Fitting a helical minibinder to a hemerythrin-like domain

A surface of alanine and leucine offers few polar groups to orient a partner, while charged side chains are already well served by water. The site studied here, on a hemerythrin-like domain-containing protein, presented both to a 76-residue minibinder. All structures and binding effects described below were predicted by computation, and none was measured.

Target sequence: MSTDAIVLLREDHKQIRKLFREFDKAGPGAHTTKSRIVDRIIEALTVHTYIENEVVYPEVRRLVPDLEDDILESYEEHHVADVLVMELSTMKPEDERFTAKVTVLIENVDHHIDEEENEWFPEVRKHVGRKELQDIGARMLESREKAPTSPAAPAALKKALDALTA

Starting binder: SEAKIRELNEAEEDLIEAFKQLERDKARYAKYYYESGPGSAEAKEALRRYIKAAETQFLITVVIIMIALKKAELLQ

This is the structural model for those sequences.
Amino acid sequence: MSTDAIVLLREDHKQIRKLFREFDKAGPGAHTTKSRIVDRIIEALTVHTYIENEVVYPEVRRLVPDLEDDILESYEEHHVADVLVMELSTMKPEDERFTAKVTVLIENVDHHIDEEENEWFPEVRKHVGRKELQDIGARMLESREKAPTSPAAPAALKKALDALTA
Amino acid sequence: SEAKIRELNEAEEDLIEAFKQLERDKARYAKYYYESGPGSAEAKEALRRYIKAAETQFLITVVIIMIALKKAELLQ
């Protein structure tokens, strides 16, 4: 098993897409099953985007400056996903718009994953050596242990700590 | 300063809201646990999620206390 950053990201993407397929297979009235799957999706996405925002994206910006604009766009795509996740976490699965909101989340995340895997992963491999990708991978594994389970708490904690230290 | 106090109050409000959301999450994870067979993979996953949420709530509580202490210092 490789500790290469791109391999680790692809493994996360695979797990996230597996959860998306599980949600799609759930019947329209399977509210408890849907709620359980959405909790898994929320955790997987929160962990994944935390690692990307804290470790991967800063390193890619530094090592591959040509990807700067793509990375900035990716931060904003994470923000949109976080908003949808936070709204879903307060909704009942019986809500008439619950499945629609999950579908929009899935579509946005699928598109985001496609852009990473098809467009800028190849560019990163072209400009970043294997040892550096392995070093980033090690930091990703370390960061995963610290990752939050939802986006609301990290944002609130960062805001509070910034206020305390300023 | 009045601006700093307002900033700390806003941060505290966000922390309290995050704490409440985690309380709802914990209730849901507890339900998953009891509805799953004892010792099942599903029960173990629910327990792990519950514990992680509780750990995050503890951290939030510590930071809320730090905010209270900072506000008291600024109001002297």
């Amino acid at each position: 098993m490789s500790t290469d950053a791109i391999v680790l990201l692809r493994e996360d993407h695979k797990q996230i897409r597996k959860l998306f397929r599980e949600f799609d297979k759930a019947g329209p009235g399977a509210h408890t099953t849907k709620s359980r799957i959405v909790d898994r999706i929320i955790e997987a996405l929160t962990v994944h985007t935390y690692i990307e925002n804290e470790v991967v994206y800063p390193e890619v910006r530094r090592l591959v400056p040509d990807l700067e604009d793509d990375i900035l766009e990716s931060y904003e795509e994470h923000h949109v996903a976080d908003v949808l996740v936070m709204e879903l976490s307060t909704m009942k699965p019986e809500d008439e718009r619950f499945t629609a909101k999950v579908t929009v989340l899935i579509e946005n995340v699928d598109h985001h994953i496609d852009e990473e895997e098809n467009e800028w992963f190849p560019e990163v491999r072209k400009h970043v050596g294997r040892k550096e990708l392995q070093d980033i991978g090690a930091r990703m594994l370390e960061s995963r242990e610290k990752a939050p389970t939802s986006p609301a708490a990290p944002a609130a904690l960062k805001k509070a700590l910034d206020a305390l230290t300023a | 300063s009045e601006a700093k106090i307002r900033e700390l109050n806003e941060a505290e409000e966000d922390l309290i809201e995050a704490f409440k959301q985690l309380e709802r999450d914990k209730a849901r994870y507890a339900k998953y646990y009891y509805e799953s067979g004892p010792g099942s993979a599903e029960a173990k996953e629910a327990l792990r999620r519950y514990i992680k949420a509780a750990e995050t709530q503890f951290l939030i509580t510590v930071v809320i206390i730090m905010i209270a202490l900072k506000k008291a210092e600024l109001l002297q």

In the starting model, the binder's two helices lay against the target's largely nonpolar stretch from A153 to L164, and two binder arginines paired with target D39 and E43. Each step made one or more swaps in the binder and was compared with the reference, the best design up to that point.

The first step, Y32->R in helix 1, outperformed the start in silico and became the reference. The tyrosine had only grazed target R36. The arginine formed a salt bridge with target E43 and rested against R40, suggesting that the new ion pair outweighed the nearby like charge. Binder Y29 and R48 also gained contacts, with target T149 and E145 respectively.

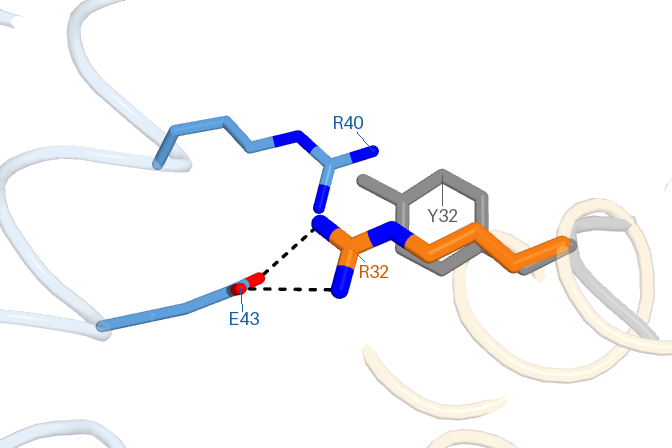
Y32->R is shown near target R40 and E43, with the old side chain gray, the new one orange and target residues blue. Each close-up shows one of several predicted models, with close polar atoms joined by dashes; a bond that most other predictions lack is treated as absent in the text.

Step two combined L8->R, E10->D and L15->Y in helix 1 and was far inferior by the score. L8 had covered target A163 and L164, E10 had skimmed K159, and L15 had nestled among A156, L157 and A160. The variant could not be placed reliably. Charge or polar bulk on this nonpolar surface was a plausible cause, though no swap was isolated.

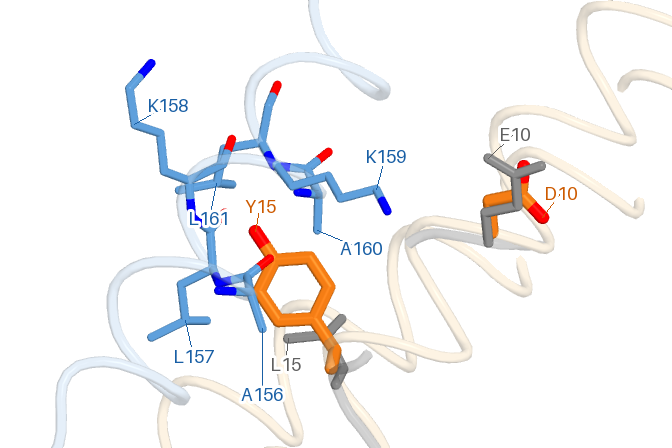
L15->Y and E10->D are overlaid on the reference pose beside target A156 to L161.

In step three, L59->I, V63->M and M66->I in helix 2 roughly tied with the reference and were not kept. Positions 59 and 66 still met target L157 and L164, and M63 reached beyond L157 to A160 and L161. Lost contacts from binder R48 and K52 to target E145 and K146 may have offset that wider coverage.

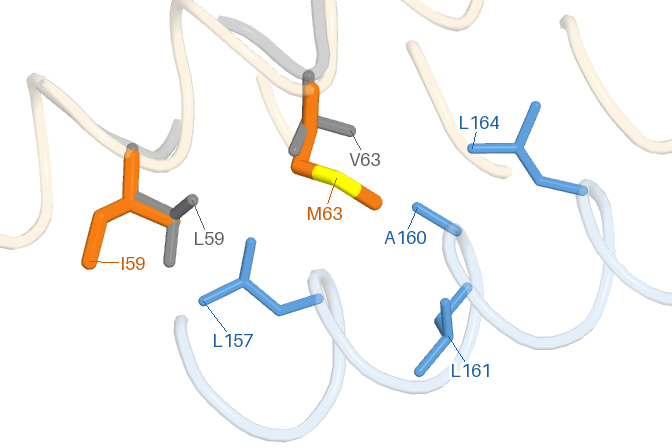
V63->M and L59->I appear with target L157, A160, L161 and L164.

With L15->W alone, step four underperformed heavily in silico. Leucine had fitted against target A156, L157 and A160, whereas tryptophan yielded no dependable binding arrangement. Alanines let helices approach closely, so the indole ring probably lacked room.

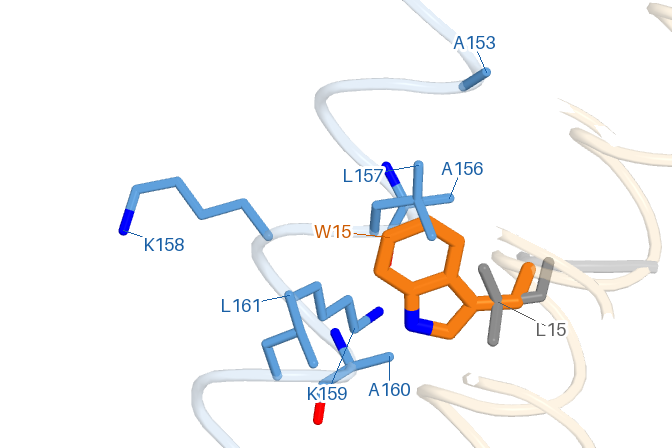
L15->W is overlaid on the reference pose near target A156, L157 and A160.

Step five made A11->L, V63->I and M66->L, and the score rated it far inferior. L11 still touched target K159 and A160, but position 63 shifted from target L157 to L161, and L66 scarcely reached L164. Binder E7 and L8 also lost their hold around target A163 and L164. The larger residue at 11 may have propped the helices apart, though either other swap could have contributed.

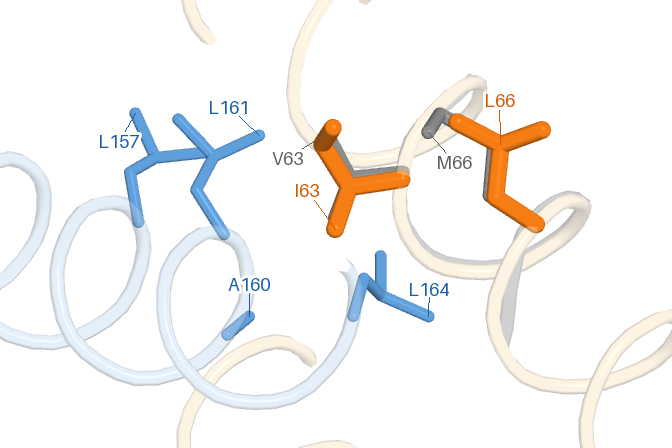
V63->I and M66->L appear with target L157, A160, L161 and L164.

M66->R, step six, performed about as well as the reference in silico and was not retained. Arginine kept the contact with target L164, presumably through its aliphatic stem, while binder Y29 lost contact with target E43 and T149.

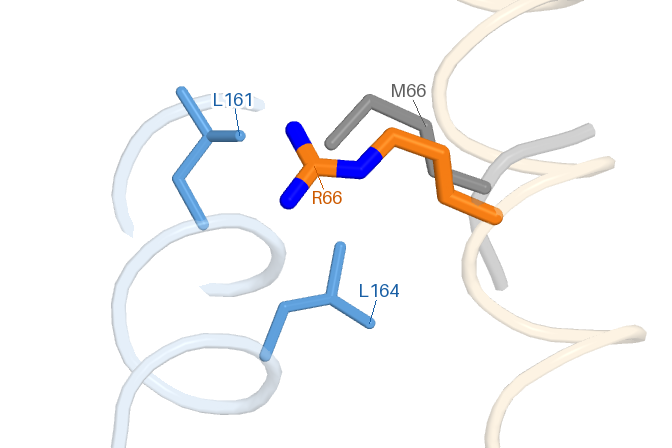
M66->R is shown beside target L161 and L164.

Step seven, E10->Q, was about level by the score, so the reference stood. Glutamine lay more fully against target K159, and binder R49 gained packing with target E43. The negative charge at this peripheral helix 1 position therefore seemed dispensable.

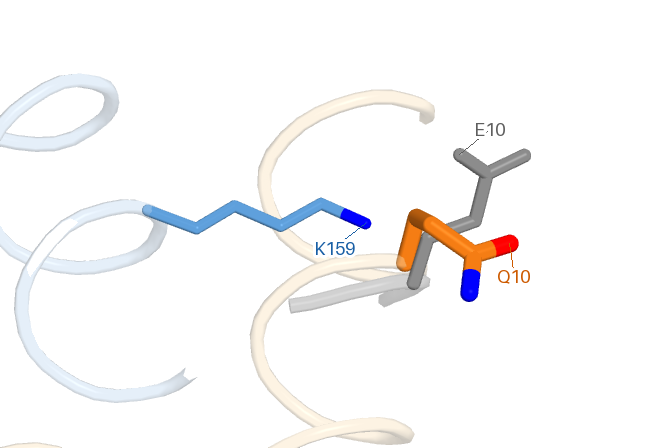
E10->Q is shown beside target K159.

The helix 1 swaps of step eight, K4->E, E7->K and L22->V, underperformed in silico. Position 4 lost its hydrogen bond to the backbone of target A163, and position 7 now only brushed that alanine. V22, like the leucine before it, hardly met target A153, and binder R48 lost its packing with target E145. Looser contact near the binder's N terminus may explain part of the decline.

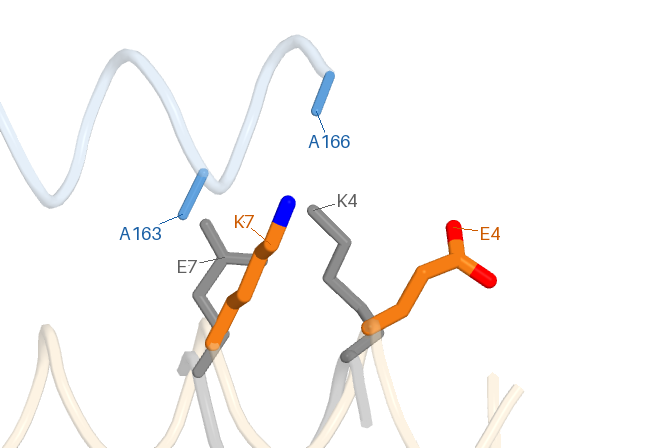
K4->E and E7->K appear with target A163 and A166.

Step nine brought D14->E, A18->V and L59->E, which were superior by the score and were all carried forward. The longer E14 kept the salt bridge to target K159 and lay along that lysine instead of A156. V18 covered target A152 as well as A153, and E59, despite its charge, still touched L157. Binder R49 and K52 gained packing with target E43 and T149, while binder Y29 left E43. Fuller coverage of the alanines may have helped, but the credit could not be divided.

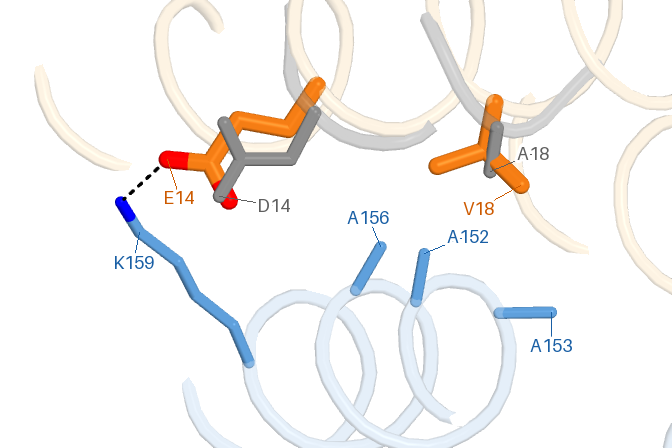
A18->V and D14->E appear with target A152, A153, A156 and K159.

E10->D, A11->E and E59->P, in step ten, greatly underperformed the new reference in silico. E10 had been marginal at target K159, but A11 had sat against A160 and E59 against L157. No trustworthy complex emerged. A carboxylate probably fitted poorly in the alanine's space, and proline, which lacks a backbone hydrogen bond donor, may have disrupted helix 2.

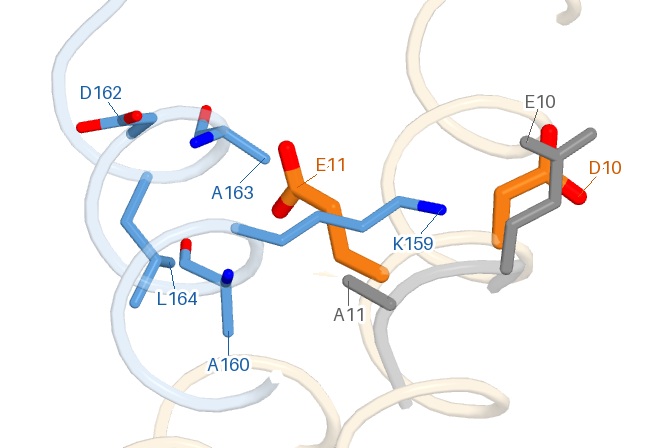
A11->E and E10->D are overlaid on the reference pose near target K159, A160 and A163.

Step eleven introduced L8->H, R24->K and Y34->F, outperformed the reference in silico and replaced it. Histidine touched target A163 and L164 as leucine had. Positions 24 and 34 made no lasting target contact before or after, and binder K4 lost its hydrogen bond to target A163. The contacts did not explain this gain.

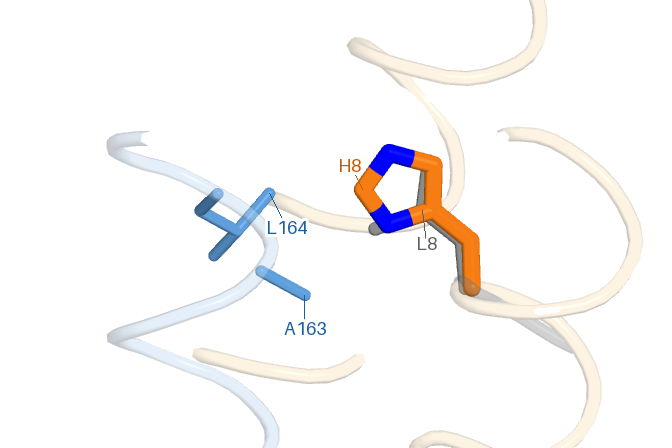
L8->H is shown beside target A163 and L164.

In step twelve, R32->E, K52->L and I67->M proved far inferior by the score. The binder sat differently, without the R32 salt bridge to target E43, the K52 contacts with target K146 and T149, or the I67 contact with target L164. Glutamate would be expected to repel E43, and leucine's side chain cannot replace lysine's hydrogen bond to the K146 backbone.

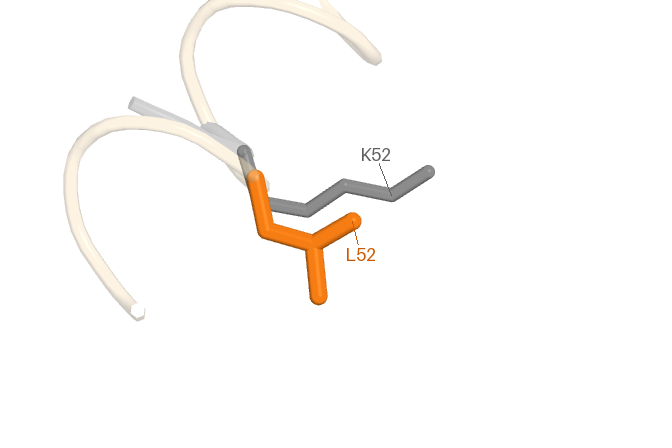
K52->L is shown with the old binder laid onto the variant's pose.

Step thirteen, comprising R48->P, K52->L and K70->R in helix 2, underperformed by a wide margin in silico. R48 and K52 had hydrogen bonded to the target backbone at E145 and K146, and K70 had leaned on target L164. The variant's placement was uncertain, plausibly because both donors were gone and a proline interrupted the helix.

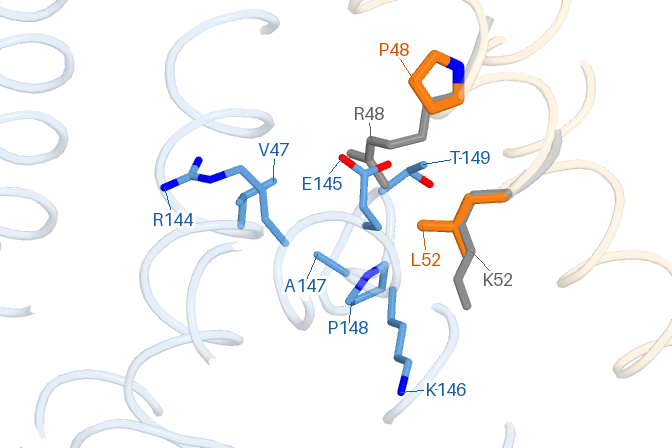
K52->L and R48->P are overlaid on the reference pose near target R144 to T149.

For step fourteen, V18->I, L22->E and R32->P gave a design far inferior by the score. V18 had covered target A152 and A153, L22 had grazed T149, and R32 had paired with E43. None of the replacements held a contact, and the binder shifted, losing packing with target D39, K159 and A160. Proline may have both removed an anchor and distorted helix 1.

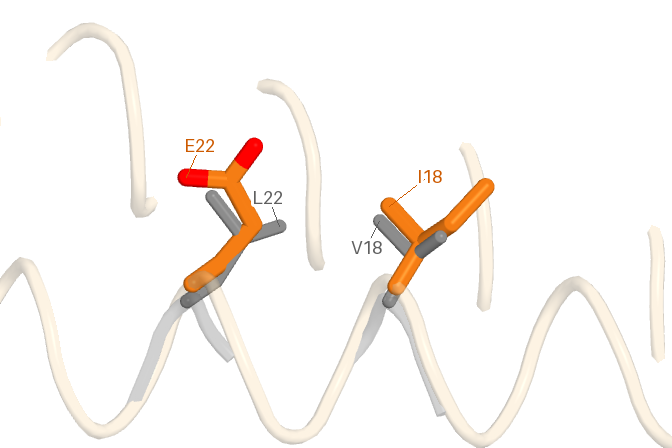
V18->I and L22->E are shown with the old binder laid onto the variant's pose.

Step fifteen tried E10->G, R32->K and E59->L and underperformed sharply in silico. L59 still met target L157, but G10 lost a faint contact with K159, and K32 engaged neither R40 nor E43. Binder R28 and Y29 also parted from target D39 and T149. Lysine may have lacked arginine's reach and hydrogen bonding geometry, although glycine could also have weakened the helix.

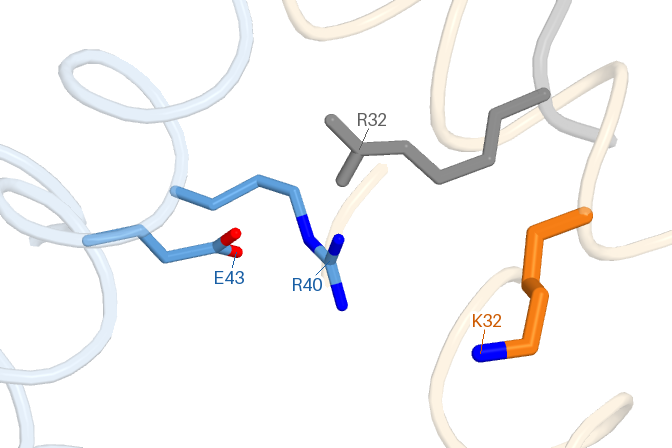
R32->K is shown with target R40 and E43.

L15->M, Q21->K and V63->R made up step sixteen, which was much inferior by the score. Q21 had made no consistent contact, but L15 and V63 had both pressed on target L157, with V63 also reaching L161. The variant found no well-defined position, most plausibly because arginine brought charge onto those leucines.

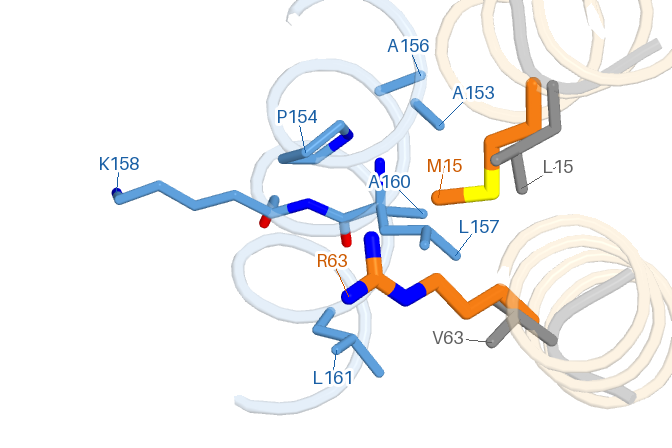
L15->M and V63->R are overlaid on the reference pose near target A156, L157, A160 and L161.

The best design overall came from step eleven and far outperformed the start in silico. It carried L8->H, D14->E, A18->V, R24->K, Y32->R, Y34->F and L59->E, and its interface was predicted with confidence.

Final binder: SEAKIREHNEAEEELIEVFKQLEKDKARYAKRYFESGPGSAEAKEALRRYIKAAETQFEITVVIIMIALKKAELLQ

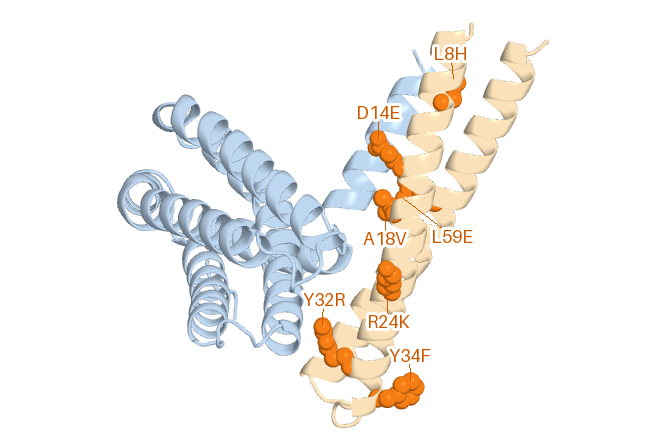
The final complex shows the target in pale blue, the binder in pale orange and the changed side chains as orange spheres.

The predictions favored close, mostly nonpolar packing along the target's A152 to L164 helix. The binder supplied this with a small residue at 11, leucine at 15, valine at 18 and hydrophobic side chains at 60, 63 and 67. Histidine at 8, glutamate at 59 and arginine at 66 were tolerated. Around that core, the favored polar links joined binder E14 to target K159, binder R28 and R32 to the acidic patch of target D39 and E43, and binder R48 and K52 to the target backbone at E145 and K146.

Single swaps gave the clearest evidence, for arginine over tyrosine at 32 and against tryptophan at 15. Less certainly, because those swaps came in groups, the predictions argued against bulk or charge at 11, charge at 63, proline within either helix, and loss of the hydrogen bond donors at 48 and 52.